# Reshaping a minibinder against a pyridoxamine 5'-phosphate oxidase family protein

The target, from an Anaerolineae bacterium (possibly one domain of the protein): MLDKLRDQALNTLAAGSTCTLSSSGPAGLQASVIPYRVADHKIYILIPTTSDHLFNLETEPRVILTTPEWQLTGTAAMIEPPPSLLALFTSQETRWQQWVEITPQRIQLEPGPSQPRITVDFQ

The starting binder, a 92-residue miniprotein: MSEEAKRFIAQVKRWFKDLADEHVGKVNAGMPEAEVRDKFRIAEKKLIEMIEKMAEGSDFTDEEKDEVARVVKRNAFGAGAEVKEALEEAAQ

Predicted complex (target, then binder):
């Protein structure tokens, strides 16, 4: 049951393409609209190598991803991209970007104005 | 890889070492941690922007540009780690 709810939440995220990334740390509060992809129960993002988000993530890995339809709390790690994901991009698109993997901790879904918020924990 | 790209990569490594040494020196001279972190962040960003502009404006192949970018990412991380270690020692 819980695994089914988690899959449904991630399928909702996978239907979208951009979100707002929020981070905090030595560079202060940072928020940017970014594209994302969902794969293998993780969220993958590309952030410019010069981004203040990366400076924050070195000391504070907790992040929030938001859209009007959902909010995700998770932990970010700077990674080498999985080959299958890297294959979807040209070298020019990724060369000056840093891959970040976000492990979900909690997803809150907003299904509509007259419907209750749905919260899914990933722990 | 061309000799020109190899020489450029060696220069990039020297730039990040110099960046780290400069900011470790500021720590050792007693500059407050918040000021060191902010100055390092700004200087690192400018260095990366300069290297990116130089590499993308060059005749390097895509493979060579990819290697430059990998070296930048590795050495930026290393420089940050050196400065972080110096800040931790100064706090003891």
């Amino acid at each position: 049951m819980l695994d089914k709810l988690r899959d449904q939440a991630l399928n909702t995220l996978a239907a979208g393409s951009t979100c707002t990334l929020s981070s905090s740390g030595p560079a202060g509060l940072q928020a940017s609209v970014i594209p994302y992809r969902v794969a293998d129960h993780k969220i993958y993002i590309l952030i410019p190598t010069t981004s203040d988000h990366l400076f924050n993530l070195e000391t504070e890995p907790r992040v929030i991803l938001t859209t009007p339809e959902w909010q995700l709390t998770g932990t970010a790690a700077m990674i080498e991209p999985p080959p299958s994901l890297l294959a979807l991009f040209t070298s020019q698109e990724t060369r000056w970007q840093q891959w970040v993997e976000i492990t979900p901790q909690r997803i809150q879904l907003e299904p509509g104005p007259s419907q209750p918020r749905i919260t899914v924990d990933f722990q | 890889m061309s000799e020109e790209a190899k020489r450029f990569i060696a220069q990039v490594k020297r730039w990040f070492k110099d960046l780290a040494d400069e900011h470790v020196g500021k720590v050792n001279a007693g500059m407050p941690e918040a000021e060191v972190r902010d100055k390092f962040r700004i200087a690192e960003k400018k260095l990366i922007e300069m290297i990116e502009k130089m590499a993308e404006g060059s005749d390097f192949t895509d493979e060579e540009k990819d290697e430059v970018a990998r070296v930048v990412k590795r050495n930026a991380f290393g420089a940050g780690a050196e400065v972080k270690e110096a800040l931790e020692e100064a706090a003891q």

The site includes the target's helical residues Asp52, Phe55, Glu58 and Gln92, loop residues Pro26, Thr49, Thr50, Arg95 and Trp96, and strand residues Met78, Gln97 and Gln98. The binder meets it with helices 2 and 3. Each candidate is compared with the parent, the best design so far. All structures and binding effects here are computed and would need experiments to confirm them.

## E49I

Is the E49I variant a stronger binder?

Prediction: Yes, stronger. On helix 2, isoleucine only grazes the target's Thr50, as glutamate does, while the binder's Arg37 gains contact with the target's Pro26. Removing a charge from the interface rim may help, though the local contacts do not explain the gain. E49I is carried forward.

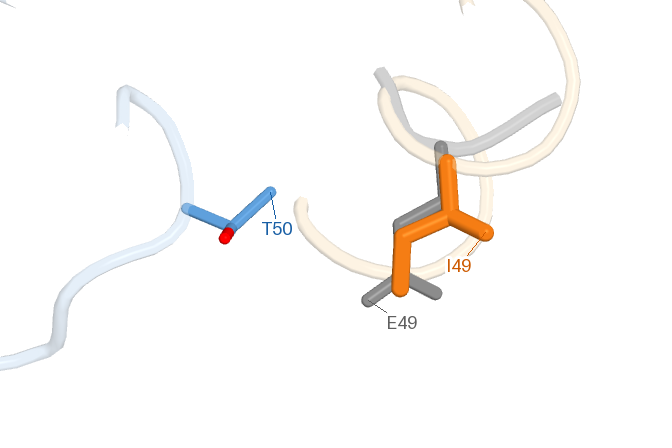
E49I beside the target's Thr50, with the old side chain gray, the new one orange and target residues blue. Throughout, dashed lines are the polar contacts of just the one model drawn; the description keeps to bonds found in a majority of the models.

## K45A

Does K45A send binding up, send it down or leave it flat?

Prediction: Down. The binder's Lys45, on helix 2, rests against the target's Thr50 and forms a salt bridge with its Asp52. Alanine keeps only the Thr50 contact, and the binder's Arg37 leaves the target's Pro26. The missing charge pair is the likeliest cause, and the parent stays.

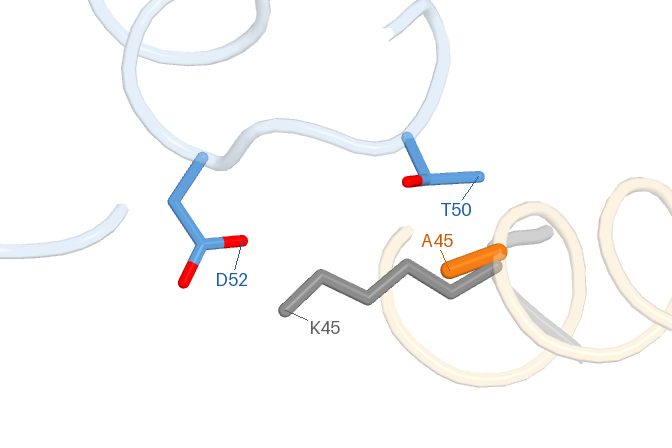
K45A with the target's Thr50 and Asp52.

## F40L

Imagine a binder that differs from the parent only by F40L. How would its affinity compare?

Prediction: Roughly unchanged. Phenylalanine at this helix 2 position merely brushes the target's Phe55, and leucine makes no lasting contact, so there seems little to lose. A hydrogen bond from the binder's Asp62 to the target's Gln92 also disappears without evident cost. The change is not kept.

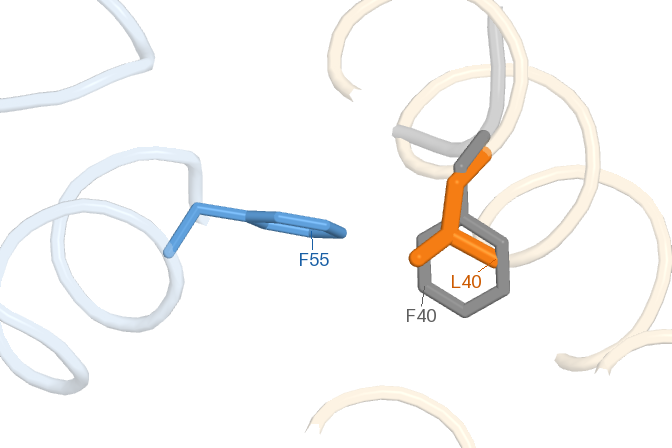
F40L near the target's Phe55.

## E52P

What happens to binding when the binder carries E52P?

Prediction: It probably deteriorates. Proline still lies against the target's Trp96, as glutamate does, but it lacks the backbone NH that a helix needs for hydrogen bonding. A distorted helix 2 could explain why the binder's Lys45 loses the target's Thr50 and its Val72 loses Trp96. The parent stays.

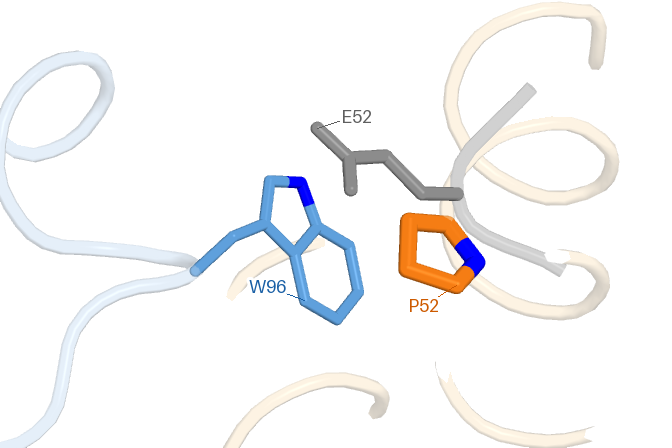
E52P against the target's Trp96.

## K73Q

Does K73Q make a stronger binder?

Prediction: No, a weaker one. From helix 3, the binder's Lys73 lies against the target's Thr49 and hydrogen-bonds to the backbone of its Arg95 and Gln97. Glutamine keeps Thr49 and Gln97 but drops the Arg95 bond. Lysine's long reach and charged tip plausibly suit these backbone oxygens better, and it is retained.

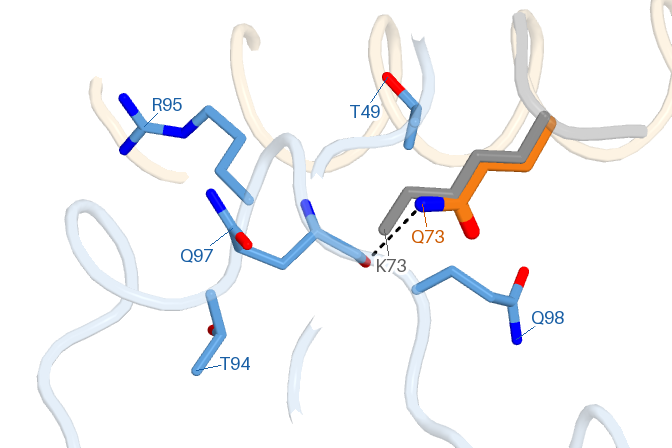
K73Q among the target's Thr49, Arg95 and Gln97.

## D62E

Up, down or flat: how does D62E affect binding?

Prediction: Flat. Either acid at this helix 3 position hydrogen-bonds to the target's Gln92 and pairs with its Arg95. The longer glutamate also reaches the Arg95 backbone, but that apparently adds little once the charge is matched. Aspartate stays.

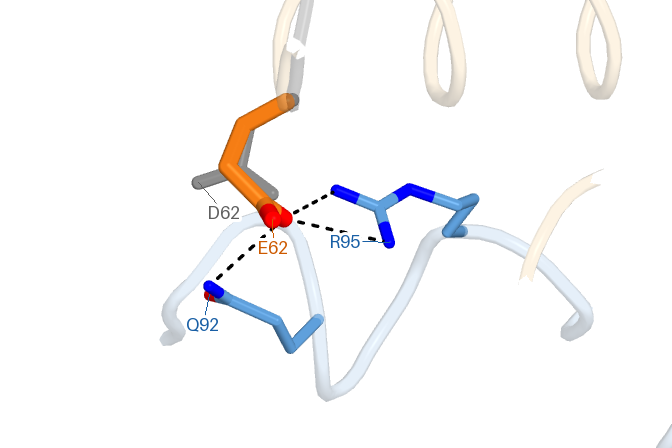
D62E with the target's Gln92 and Arg95.

## D66N/A69I

Suppose the parent acquires D66N/A69I. How would its affinity compare?

Prediction: Much lower. On helix 3, the binder's Asp66 bonds to the target's Ser91 and forms a salt bridge with its Arg95, whereas asparagine offers only a hydrogen bond to Arg95. Isoleucine adds branched bulk where the binder's Ala69 nestles against the target's Arg95 and Trp96. Lost charge, crowding or both could be responsible, and neither change is kept.

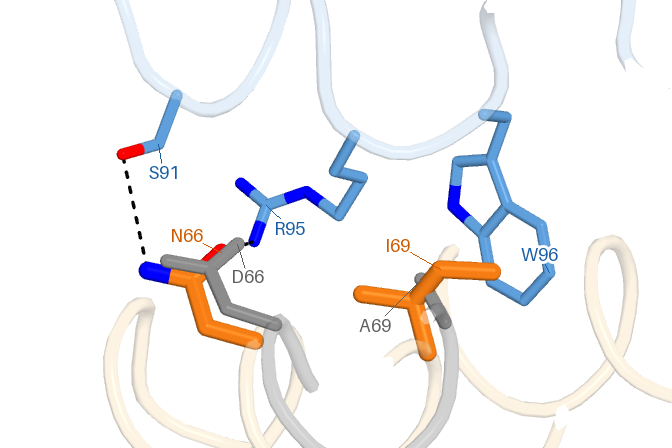
D66N/A69I with the target's Ser91, Arg95 and Trp96.

## I48T/E52D

What becomes of binding with I48T/E52D?

Prediction: It probably deteriorates sharply. In the parent's helix 2, Ile48 contacts the target's Thr50 and Glu52 contacts its Trp96. The variant cannot be placed reliably on the target, so its contacts are unknown. Both replacements are smaller and less favorable in a helix, but their effects cannot be separated. The parent stays.

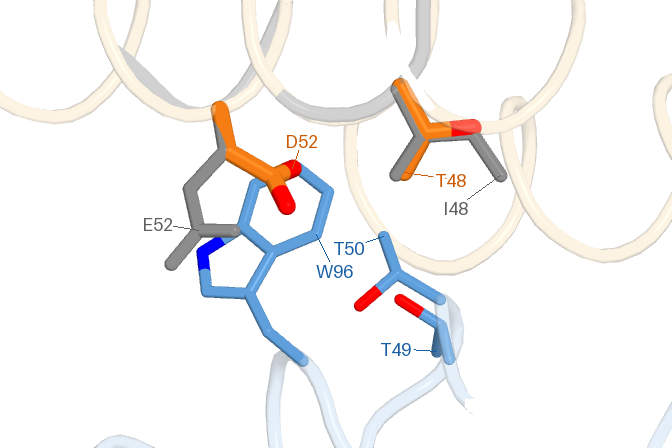
I48T/E52D laid onto the parent's pose, with the target's Thr49, Thr50 and Trp96.

## F40L/F77R

Is the F40L/F77R variant a stronger binder?

Prediction: Yes, stronger. The binder's Phe77, on helix 3, has no consistent target contact, while arginine reaches lightly to the target's Met78 and Gln98. Leucine at binder position 40 again gives up a faint touch on the target's Phe55. Since F40L alone is neutral in this parent, F77R probably supplies the gain, although such light contacts hardly explain it. Both changes are carried forward.

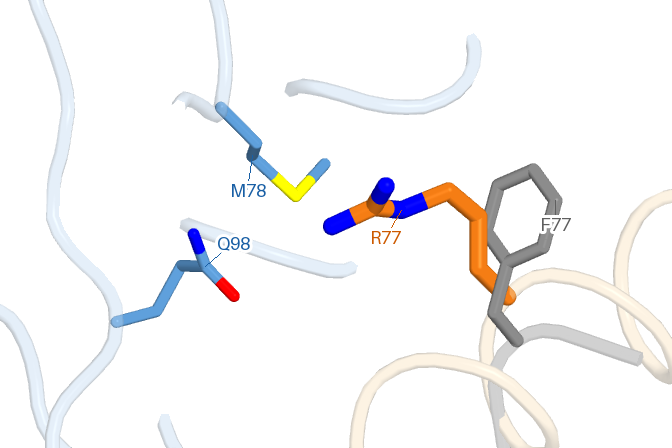
F77R near the target's Met78 and Gln98.

## I48Y/K73N

With I48Y/K73N, does binding go up, go down or stay flat?

Prediction: Far down. Tyrosine on helix 2 touches more than isoleucine does, keeping the target's Thr50, reaching its Trp96 and hydrogen-bonding to its Thr49. Asparagine on helix 3, however, loses both of lysine's bonds to the target backbone, and the binder's Val72 comes off Trp96. The K73Q result makes the lost lysine a suspect, but the bulky ring may also contribute. Neither change is kept.

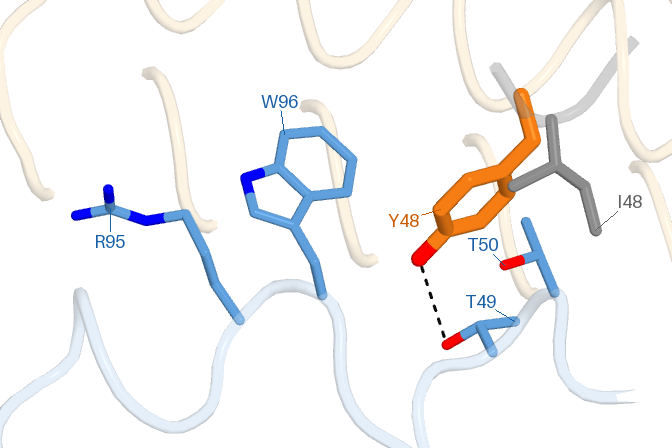
I48Y among the target's Thr49, Thr50, Arg95 and Trp96.

## G80M

Imagine the parent with only G80M added. How would its affinity compare?

Prediction: Comparable. Glycine on helix 3 scarcely meets the target's Glu58, while methionine lies against both Glu58 and Phe55. The binder's Arg77 also pairs with Glu58, and its Glu44 no longer sits close to that like charge. The contacts do not explain why these apparent gains bring no benefit. Glycine stays.

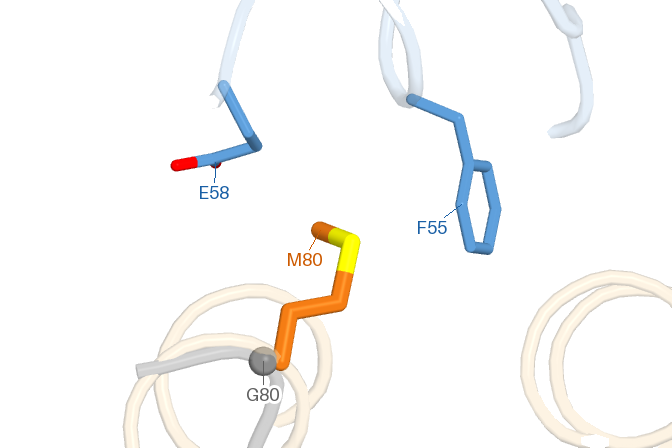
G80M with the target's Phe55 and Glu58.

## K65R/R77K

What happens to binding when the binder carries K65R/R77K?

Prediction: It probably deteriorates. Both changes are on helix 3 and conserve charge. At position 65, either side chain lies against the target's Arg95, positive beside positive. At 77, lysine loses arginine's light contacts with the target's Met78 and Gln98, and the binder's Arg37 also leaves the target's Pro26 and Phe55. R77K is the more obvious suspect, though this pair cannot establish that. The parent stays.

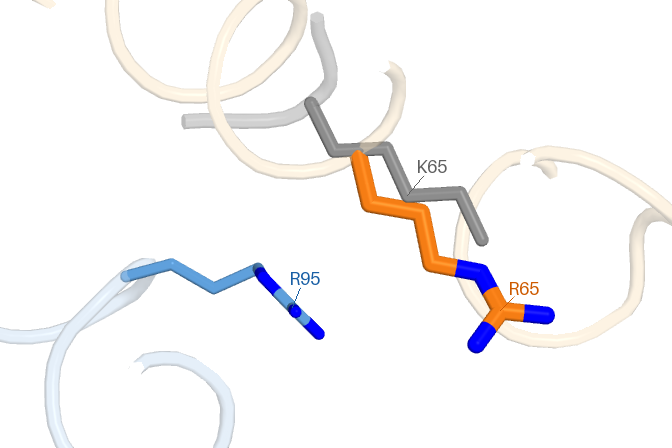
K65R beside the target's Arg95.

## D62E

Does D62E strengthen binding in the present parent?

Prediction: No, it binds about as well. Here the binder's Asp62 makes only the salt bridge with the target's Arg95. Glutamate keeps it and adds hydrogen bonds to the target's Gln92 and the Arg95 backbone. Such bonds may do little more than replace bonds to water, and the change is set aside.

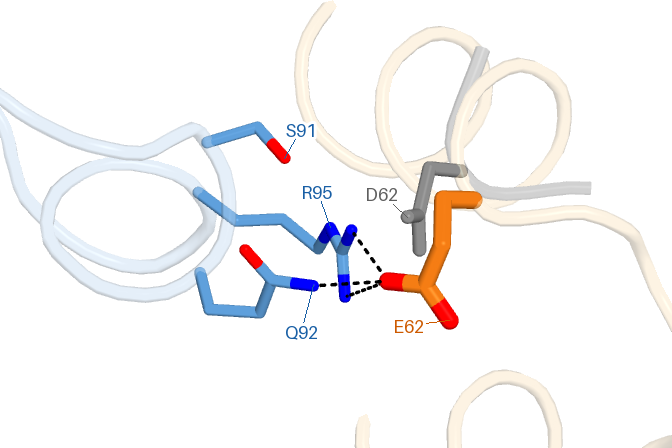
D62E with the target's Ser91, Gln92 and Arg95.

## K73T

Up, down or flat: what does K73T do to binding?

Prediction: Down. Short, branched threonine only skims the target's Thr49 and Gln98, and lysine's bonds to the backbone of the target's Arg95 and Gln97 are gone. As with glutamine and asparagine, a shorter neutral side chain seems unable to do lysine's job. The binder keeps Lys73.

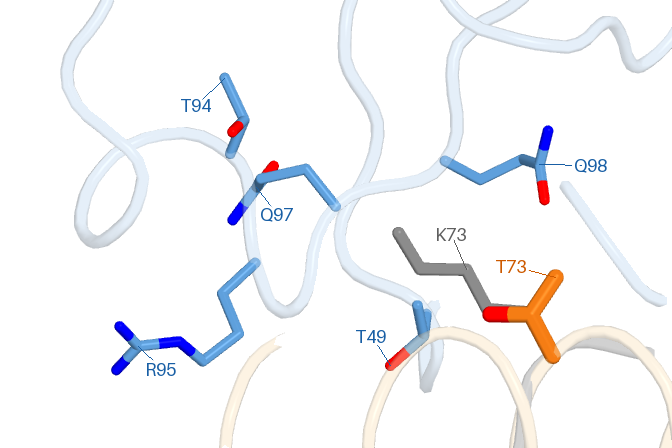
K73T among the target's Thr49, Arg95, Gln97 and Gln98.

## V68A

If V68A is the only difference from the parent, how does affinity compare?

Prediction: Roughly unchanged. The binder's Val68, on helix 3, makes only glancing contact with the target's Trp96, and alanine makes none that persists. The position appears peripheral to the packing around that ring. Valine stays.

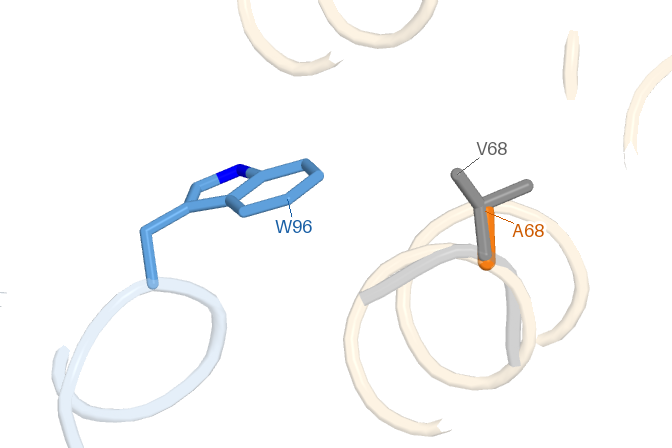
V68A near the target's Trp96.

## E44R

What happens to binding with E44R?

Prediction: It probably improves. The binder's Glu44, on helix 2, sits close to the target's Glu58, acid beside acid. Arginine forms a salt bridge with Glu58 and also lies against the target's Phe55. Exchanging repulsion for attraction, with added packing, is a plausible explanation. E44R is carried forward.

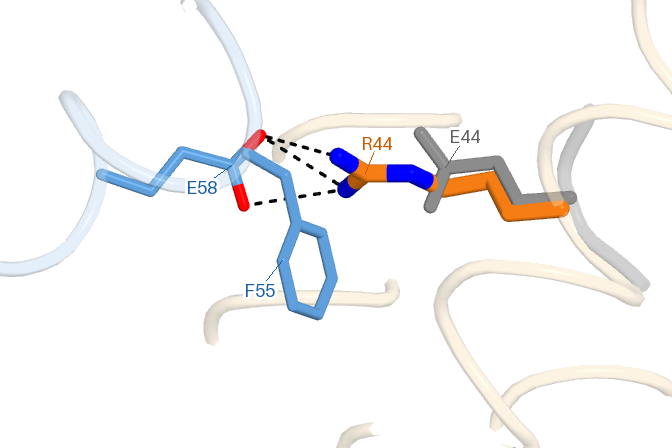
E44R with the target's Phe55 and Glu58.

## K65R

Is the variant with K65R alone a stronger binder?

Prediction: No, it binds about as well. Arginine, like lysine, rests against the target's Arg95 and keeps a like charge beside it. This points further to R77K as the cause of the earlier paired loss, although the parent now differs. Lysine stays.

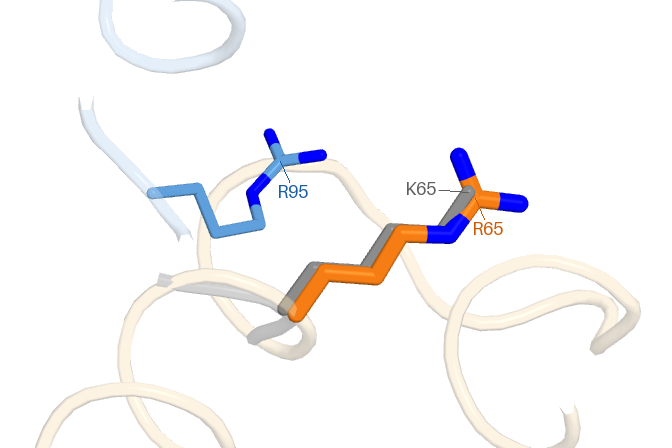
K65R against the target's Arg95.

## G80M

In the parent carrying Arg44, is the effect of G80M up, down or flat?

Prediction: Flat. Methionine again settles against the target's Phe55 and Glu58, but the binder's Arg44 gives up both and hydrogen-bonds to the backbone of the target's Thr49. The two side chains seem to compete for one patch, so contacts are traded. The change is not kept.

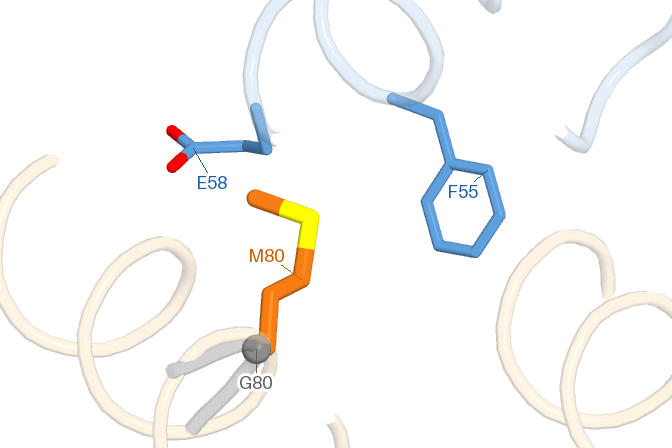
G80M beside the target's Phe55 and Glu58.

## D66L

Imagine the parent altered only by D66L. How would its affinity compare?

Prediction: Comparable. Leucine on helix 3 replaces a salt bridge to the target's Arg95 with packing against it, while the binder's Glu56 and Asp62 remain as acidic partners. The charge at 66 thus looks dispensable here. That shifts suspicion for the D66N/A69I loss toward A69I, though neither of those changes is tested alone. Aspartate stays.

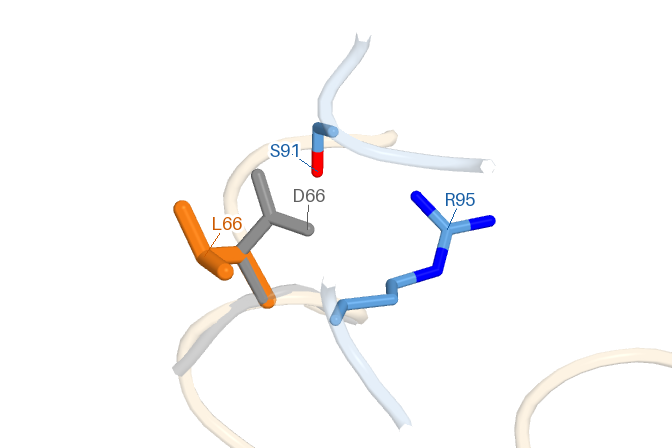
D66L with the target's Ser91 and Arg95.

## The best design

The best design carries F40L/E44R/E49I/F77R. It has a confidently modelled interface and is predicted to bind far better than the start.

Its sequence: MSEEAKRFIAQVKRWFKDLADEHVGKVNAGMPEAEVRDKLRIARKKLIIMIEKMAEGSDFTDEEKDEVARVVKRNARGAGAEVKEALEEAAQ

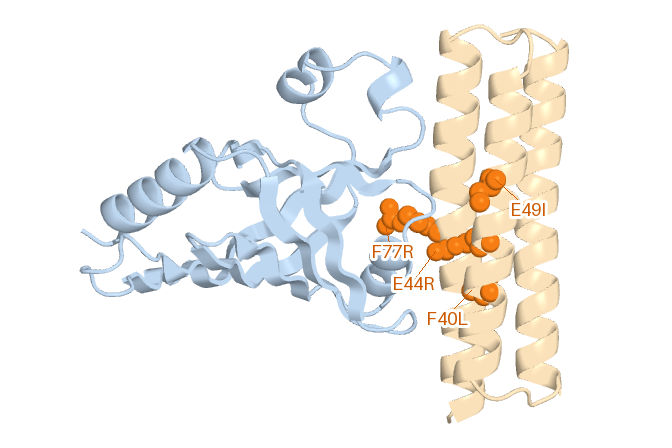
The final complex, with the target pale blue, the binder pale orange and the side chains that differ from the start as orange spheres.

## What this target wants

The predictions favor positive side chains on helix 2, facing the target's acids. The binder's Arg41 and Lys45 pair with the target's Asp52, and its Arg44 pairs with Glu58, while both arginines lie against the target's Phe55. Nearby, the binder's Ile48 and Ile49 offer nonpolar surface to the target's Thr50.

In the models, the target's Arg95 and Trp96 anchor the other end. The binder's Glu56, Asp62 and Asp66 supply negative charge around Arg95, though leucine is tolerated at 66. Its Glu52, Ala69 and Val72 surround Trp96. Lysine is favored at binder position 73, where it reaches the target's backbone, and arginine seems preferable at 77, beside the target's Met78.

The predictions argue against an acid at binder position 44, alanine at 45, proline at 52 and shorter neutral residues at 73. Resizing Ile48 or enlarging Ala69 also looks risky, though that evidence comes only from paired changes. The substitutions tried singly at 40, 62, 65, 68 and 80 make little difference, even where they add contacts, so touching more of this target does not by itself raise predicted affinity.